# Fitting a helical minibinder to an archaeal DNA primase

This site on the DNA primase from Nitrosopumilales posed a problem of mixed chemistry. Leucine and isoleucine side chains lay among arginines, acidic residues and exposed loop backbone, so a binder had to cover nonpolar surface while providing partners for the polar groups beside it.

Target sequence: MEELTPQRVADILKDATKDIKQQTTEPKKVSEVDKQLADATSKVYNDLNETLEAVGLDSNNEQLFKVPISELVDKLSTQTGIKYLILDGIITQRLLDGANQSGIEYIVGHRIANVSNSDGVILKTFTELGIT

Starting binder, 68 residues: SKIEEFAKKLLETLSEDELDEFLDAFQQGNLAPVVELMLKAGVKPEEISPEEFYKVFKKILKALEEKS

Predicted starting complex, target first:
Amino acid sequence: MEELTPQRVADILKDATKDIKQQTTEPKKVSEVDKQLADATSKVYNDLNETLEAVGLDSNNEQLFKVPISELVDKLSTQTGIKYLILDGIITQRLLDGANQSGIEYIVGHRIANVSNSDGVILKTFTELGIT
Amino acid sequence: SKIEEFAKKLLETLSEDELDEFLDAFQQGNLAPVVELMLKAGVKPEEISPEEFYKVFKKILKALEEKS
Repeated sequence: MEELTPQRVADILKDATKDIKQQTTEPKKVSEVDKQLADATSKVYNDLNETLEAVGLDSNNEQLFKVPISELVDKLSTQTGIKYLILDGIITQRLLDGANQSGIEYIVGHRIANVSNSDGVILKTFTELGIT
Repeated sequence: SKIEEFAKKLLETLSEDELDEFLDAFQQGNLAPVVELMLKAGVKPEEISPEEFYKVFKKILKALEEKS
């Protein structure tokens, strides 16, 4: 349950002040999604990098699984509740086809390779999120 | 270094599509295309350890990122 507390009011005023300085506030919604995605990614990146594995996170940013990328598509066929998919590898059309069937909203990897149809899934690289 | 030489041969010989095929096959554990593409580039698969394969993989990723 969200509360209308003093902290909530302060957050609203903080956002309004930044919006007045920036006429392009519509990109701010996109920037907020990128911030959420970067926060979720940063929490798992150090344990994921150099493993050739993938992590699925739920809507609460809690880890649902961590599997080798070679087992990822099979895992996607049985796992529910995945919001974020983060992998130490490349994002391919094969992966996207499996992810679309699972309801995944976001995928992060090192490179997006020859994807012709993301079908509403938001794709990002670690570099785009400022994660090195 | 050996890792940089192997990565350089792959980057100089393979098209971007073939490099993506190499990367995808490697992350899938599908070694037949990995070996085929290495031989095309003049890299002997028996001269590279599994750990070194991953380092070559990361070097290719970095090079492709810098290209863009």

The binder approached with helices 2 and 4, and each round tested replacements on the best design so far, called the reference. All structures and outcomes described here are model predictions, with no experimental testing behind them.

## Round 1

D17E, F26H, Q28K and L64V together gave much lower predicted affinity. In the reference, binder F26 rested against target L52 and binder L64 against target R111, while positions 17 and 28 only grazed the target. The variant could not be placed reliably, so its contacts offered no explanation.

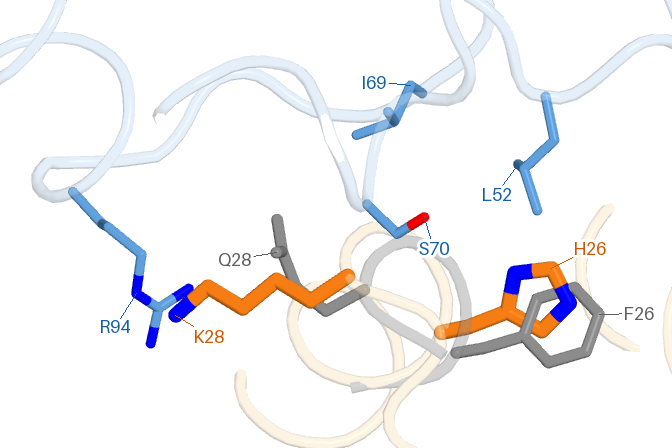
Q28K and F26H overlaid on the reference pose near target L52, I69, S70 and R94, with old side chains gray, new ones orange and target residues blue. In every panel, a dashed line is a polar contact in that particular model; the text counts only contacts that most of the models share.

## Round 2

With F26H alone, predicted affinity again fell steeply. The smaller, more polar histidine scarcely reached target L52, probably making a poor cover for a leucine. The binder also moved, breaking the backbone hydrogen bond between its Q27 and target S70.

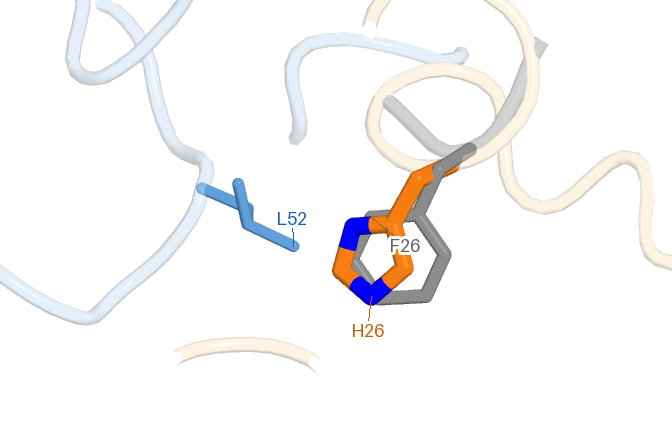
F26H beside target L52.

## Round 3

E16M, in helix 2, left predicted affinity essentially unchanged. The glutamate had formed a salt bridge with target R111, which methionine merely brushed. That bridge seemed dispensable, perhaps because binder D20 also paired with the arginine. The reference kept E16.

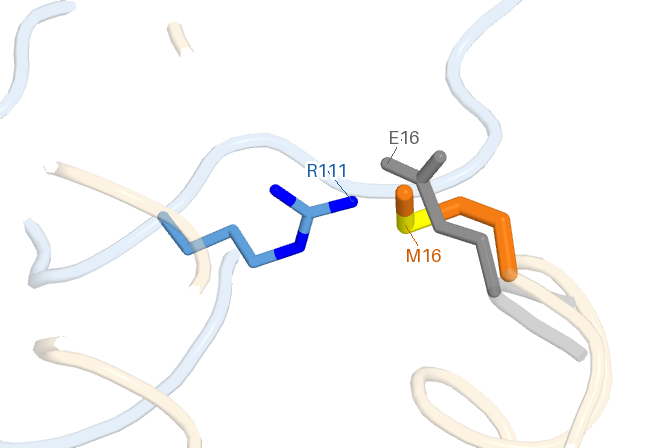
E16M beside target R111.

## Round 4

Combining L23A, Y54L and L64I lowered predicted affinity sharply. Binder A23 still met target I90, and binder I64 still met target R111. Leucine at 54 kept the contact with target L52 but lost the tyrosine's hydrogen bonds to target D88 and the E50 backbone. The binder shifted, and no individual replacement could be blamed.

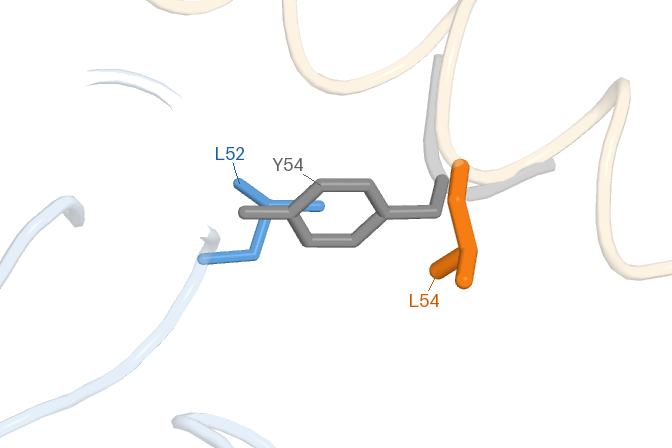
Y54L near target L52, with the old binder overlaid on the new pose.

## Round 5

Predicted affinity was far lower with E16D, D20N, L23I and F26Y. Neither the shorter D16 nor the neutral N20 kept a salt bridge to target R111. Binder I23 stayed on target I90, but Y26 left target L52 for I69 and S70 as the binder moved. Losing both the charge pairing and the leucine contact plausibly contributed.

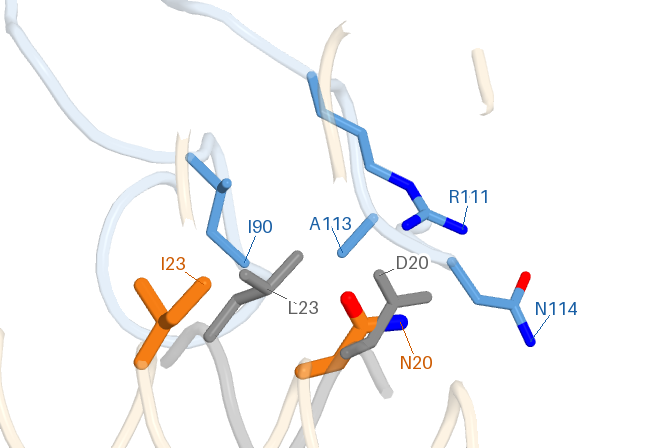
D20N and L23I near target I90, R111, A113 and N114.

## Round 6

D17L, Y54K and L61I made no appreciable difference to predicted affinity and were not kept. Position 17 remained peripheral, and residue 61 exchanged target R111 for I90 while staying against H110. Binder K54 touched target L52 without the tyrosine's hydrogen bonds, so these were not essential here. Its positive charge may have suited nearby target E50 and D88, although no salt bridge appeared.

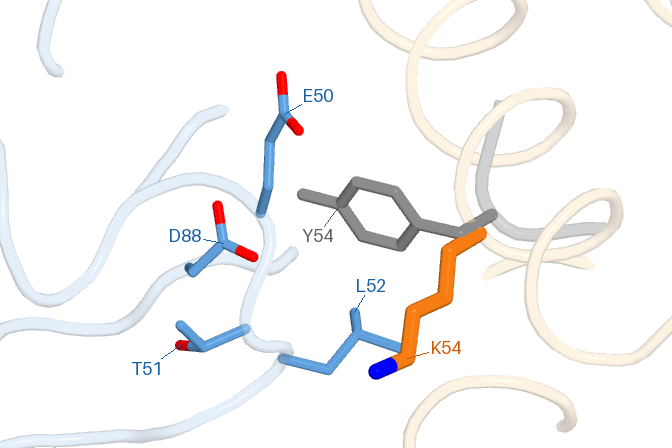
Y54K among target E50, T51, L52 and D88.

## Round 7

A large drop in predicted affinity followed D17E, Y54M and L61D. No dependable binding geometry emerged, leaving the cause open. Binder L61 had lain against target H110 and R111, and burying an aspartate there could have been costly, but methionine also removed the hydroxyl at 54.

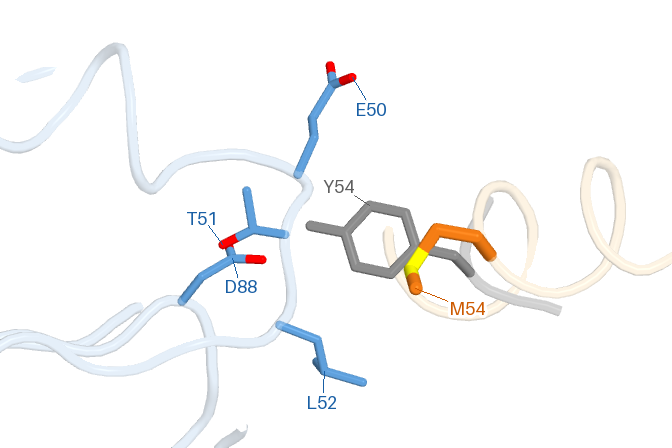
Y54M overlaid on the reference pose near target E50, T51, L52 and D88.

## Round 8

D20M by itself made predicted affinity much lower. The aspartate had paired with target R111 and touched A113. Methionine lay against both and reached target I90 as well, but could not form the salt bridge. The added nonpolar contact apparently did not make up for the charge.

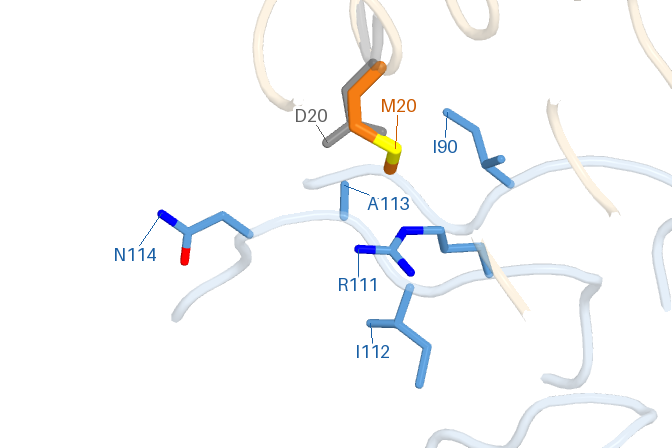
D20M near target I90, R111, A113 and N114.

## Round 9

D20I also lowered predicted affinity, though less severely. Isoleucine kept only the contact with target A113, and the binder slid so that its F26 left target L52. Like methionine and asparagine, it could not offer target R111 a negative charge, which supported a preference for an acid here.

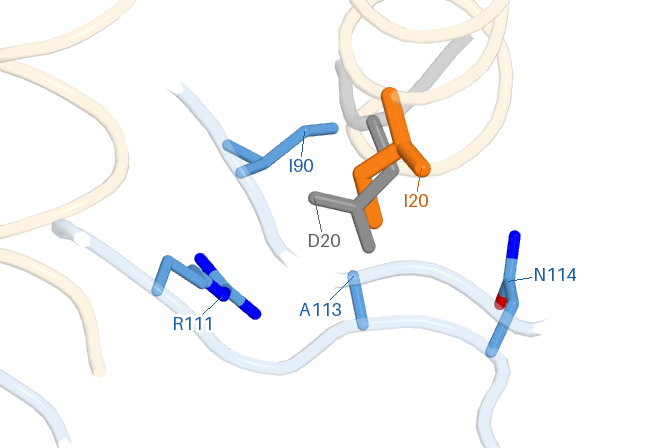
D20I near target I90, R111, A113 and N114.

## Round 10

For E16A, Q28K and Y54F, predicted affinity was far below the reference. Binder A16 gave up the bridge to target R111, and F54 kept target L52 but lost the tyrosine's hydrogen bonds. Binder K28 brought a positive charge against target R94, whose salt bridge with binder D24 disappeared as the binder moved. Repulsion was a plausible cause, though it was not isolated.

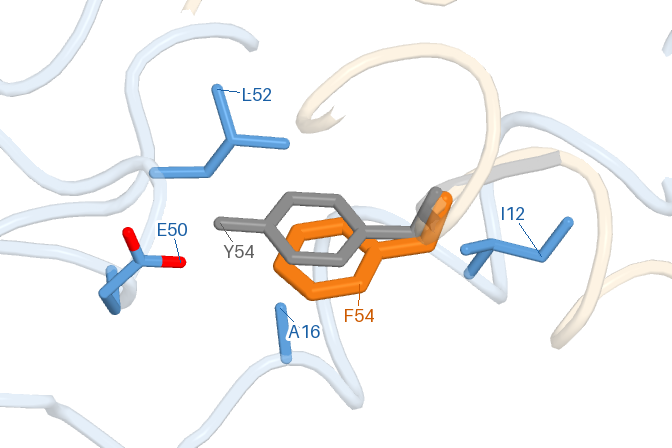
Y54F near target I12, A16, E50 and L52, with the old binder overlaid on the new pose.

## Round 11

K8R, Q28F and L61I raised predicted affinity, and this variant became the reference. Where glutamine had only skimmed the surface, binder F28 settled against target I69, R94 and L95, and binder D24 gained a hydrogen bond to target T92. Binder I61 met target I90 and H110, as in round 6, while R8 stayed off the interface. The phenyl ring was the likeliest contributor, since it could cover both aliphatic side chains and the arginine, but it was not tested alone.

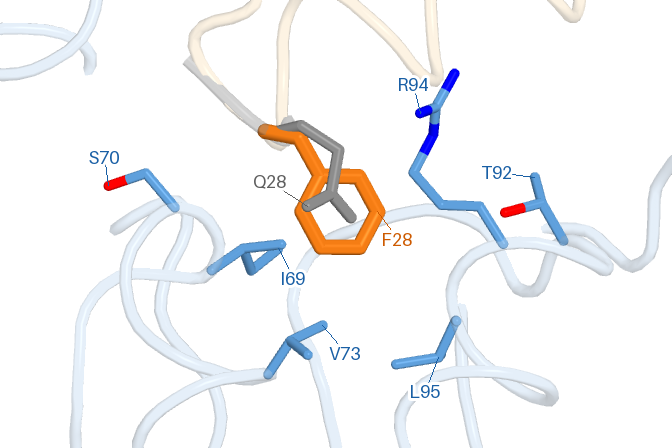
Q28F near target I69, V73, R94 and L95, with the old binder overlaid on the new pose.

## Round 12

Predicted affinity dropped markedly with Q27L, L31I, F53I and E65N. Binder L27 kept the backbone bond to target S70 and touched I69, G89 and I90, but lost the glutamine's hydrogen bond to the I90 backbone, perhaps leaving that group unsatisfied. Binder N65 traded target T127 for hydrogen bonds with H110 and R111. Positions 31 and 53 lay off the interface, although they could have affected the fold.

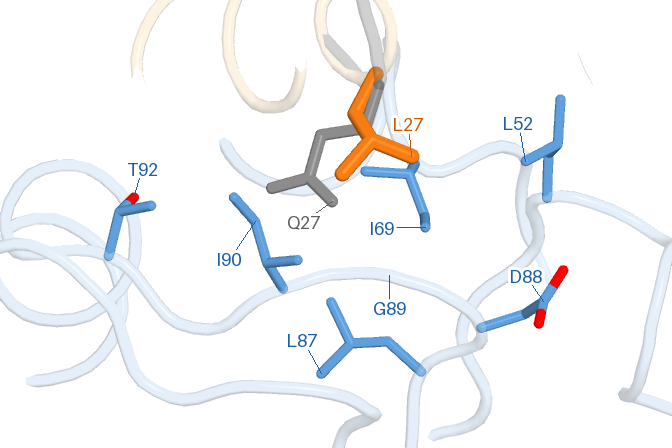
Q27L among target L52, I69, G89, I90 and T92.

## Round 13

S68Q had no clear effect on predicted affinity and was set aside. The binder's terminal serine had made no lasting contact, and glutamine only grazed target R111.

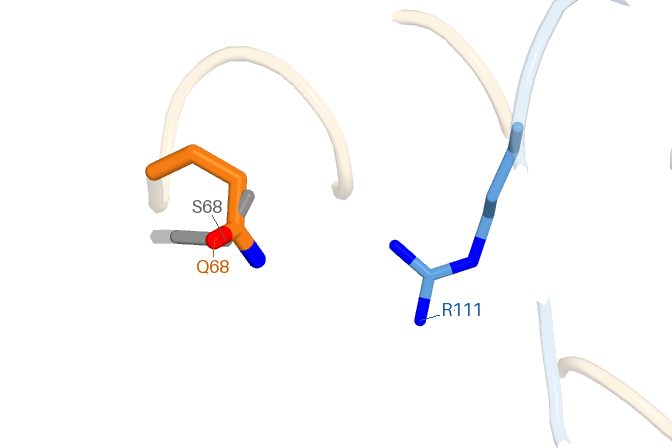
S68Q near target R111.

## Round 14

Predicted affinity rose with K62A, which was carried forward. Neither lysine nor alanine engaged the target consistently, but binder E65, a turn along helix 4, left target T127 and formed a salt bridge with R111. Removing the neighboring positive charge may have freed the glutamate.

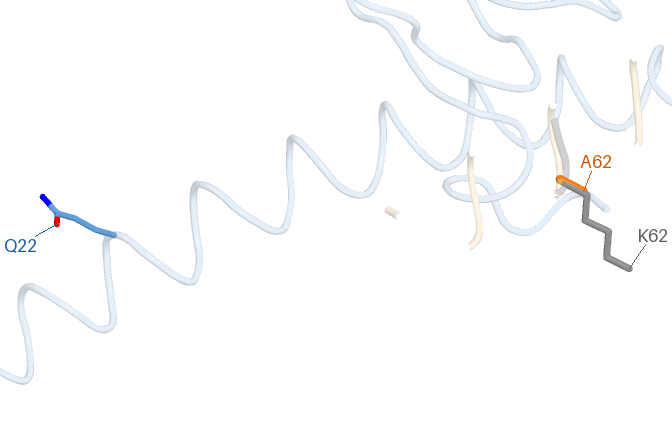
K62A with target Q22.

## Round 15

E65Q gave lower predicted affinity than the new reference. Glutamine made a hydrogen bond to the backbone of target H110 in place of the salt bridge and packing with R111. Because the side chains are similar in size, the result pointed to the value of the charge.

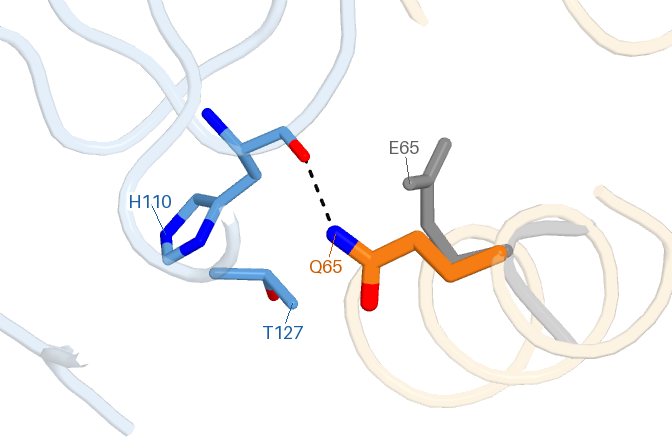
E65Q near target H110 and T127, with the old binder overlaid on the new pose.

## Round 16

Together, E4M, F22W, K58M and K59I produced higher predicted affinity and a new reference. Of these positions only 58 touched the target, where methionine stayed against H110 but gave up the lysine's hydrogen bond to N49. The contacts did not explain the gain, which might have reflected easier burial of a neutral side chain or changes within the binder.

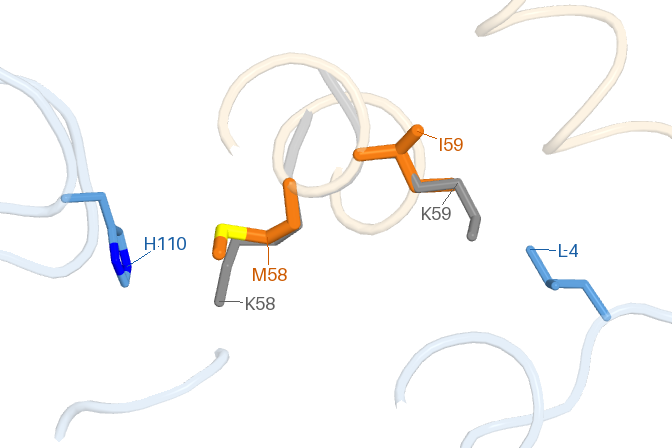
K58M and K59I near target L4 and H110, with the old binder overlaid on the new pose.

## Round 17

E16W, N30A, A62L and L64F reduced predicted affinity. Binder W16, A30 and L62 made no persistent target contact, while F64 still lay against target R111. That arginine lost its salt bridges with both positions 16 and 65, which may have cost more than losing the bridge from 16 alone in round 3.

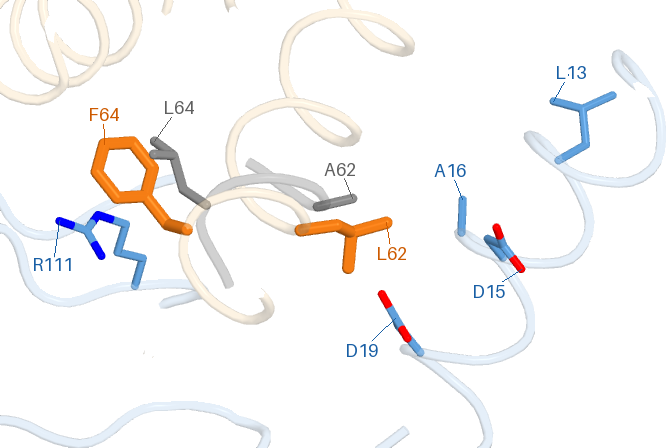
A62L and L64F near target L13, A16, D19 and R111.

## Round 18

Predicted affinity held about level with I3V, K9R, V35D and F57M, so the reference stood. The first three lay away from the target. At 57, methionine lost the phenylalanine's contact with target G89 but preserved that with L52, suggesting that a flexible nonpolar side chain could serve.

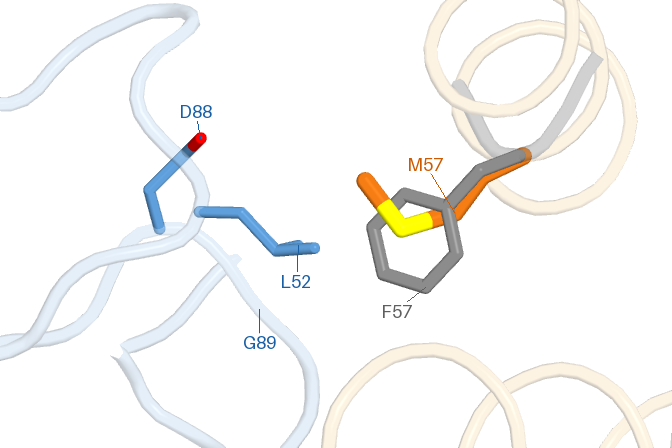
F57M near target L52, D88 and G89.

## Round 19

Y54L, A62H and E66F yielded lower predicted affinity and were not adopted. Binder H62 reached target A16, and F66 exchanged an acid's proximity to target D19 for contact with D15. However, binder L54 again lacked the bonds to target E50 and D88, and as the binder shifted, its E65 left target R111 for T127. Either loss could have outweighed the new contacts.

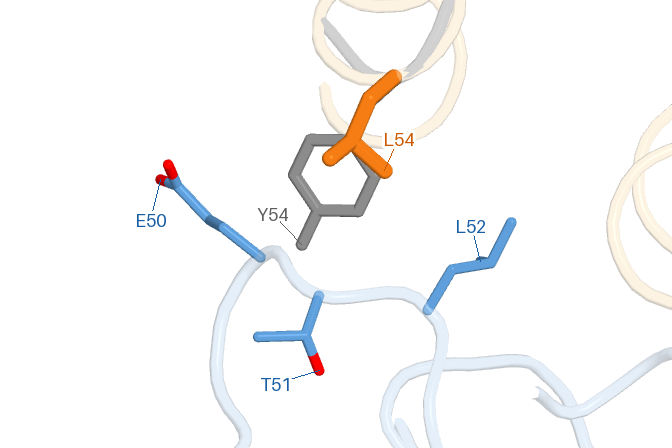
Y54L near target E50, T51 and L52, with the old binder overlaid on the new pose.

## What the target wanted from a binder

The best design came from round 16, with a confidently modelled interface and much higher predicted affinity than the start. It carried E4M, K8R, F22W, Q28F, K58M, K59I, L61I and K62A.

Final sequence: SKIMEFARKLLETLSEDELDEWLDAFQFGNLAPVVELMLKAGVKPEEISPEEFYKVFMIIIAALEEKS

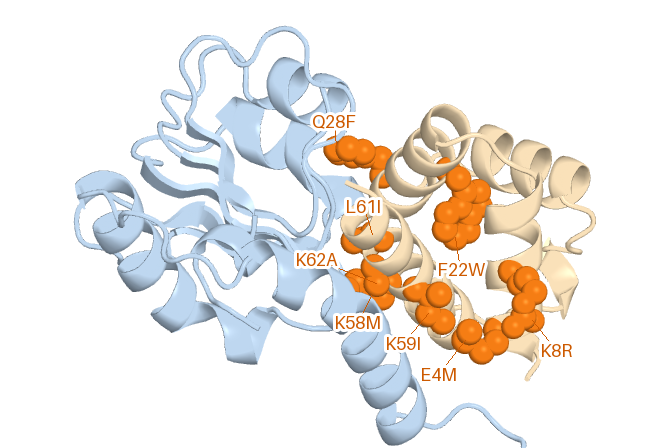
The final complex, with the target pale blue, the binder pale orange and side chains changed from the start as orange spheres.

The predictions favored acids at binder positions 20 and 65, facing target R111, while the acid at 16 was more expendable. A small, neutral residue at 62 appeared to help E65 pair. Binder D24, never replaced, served target R94 and T92.

Between these charges, the models favored nonpolar cover: binder F26 and either phenylalanine or methionine at 57 over target L52, binder L23 and I61 over target I90, binder M58 against target H110, and binder F28 across target I69, R94 and L95. Binder Q27 and Y54 supplied hydrogen bonds to the target's loops, although lysine at 54 was tolerated in one combination.

The clearest things to avoid were neutralizing position 20 or 65 and putting histidine at 26. Evidence from combined replacements also argued, less firmly, against a positive charge at 28, an acid at 61, and purely nonpolar side chains at 27 or 54.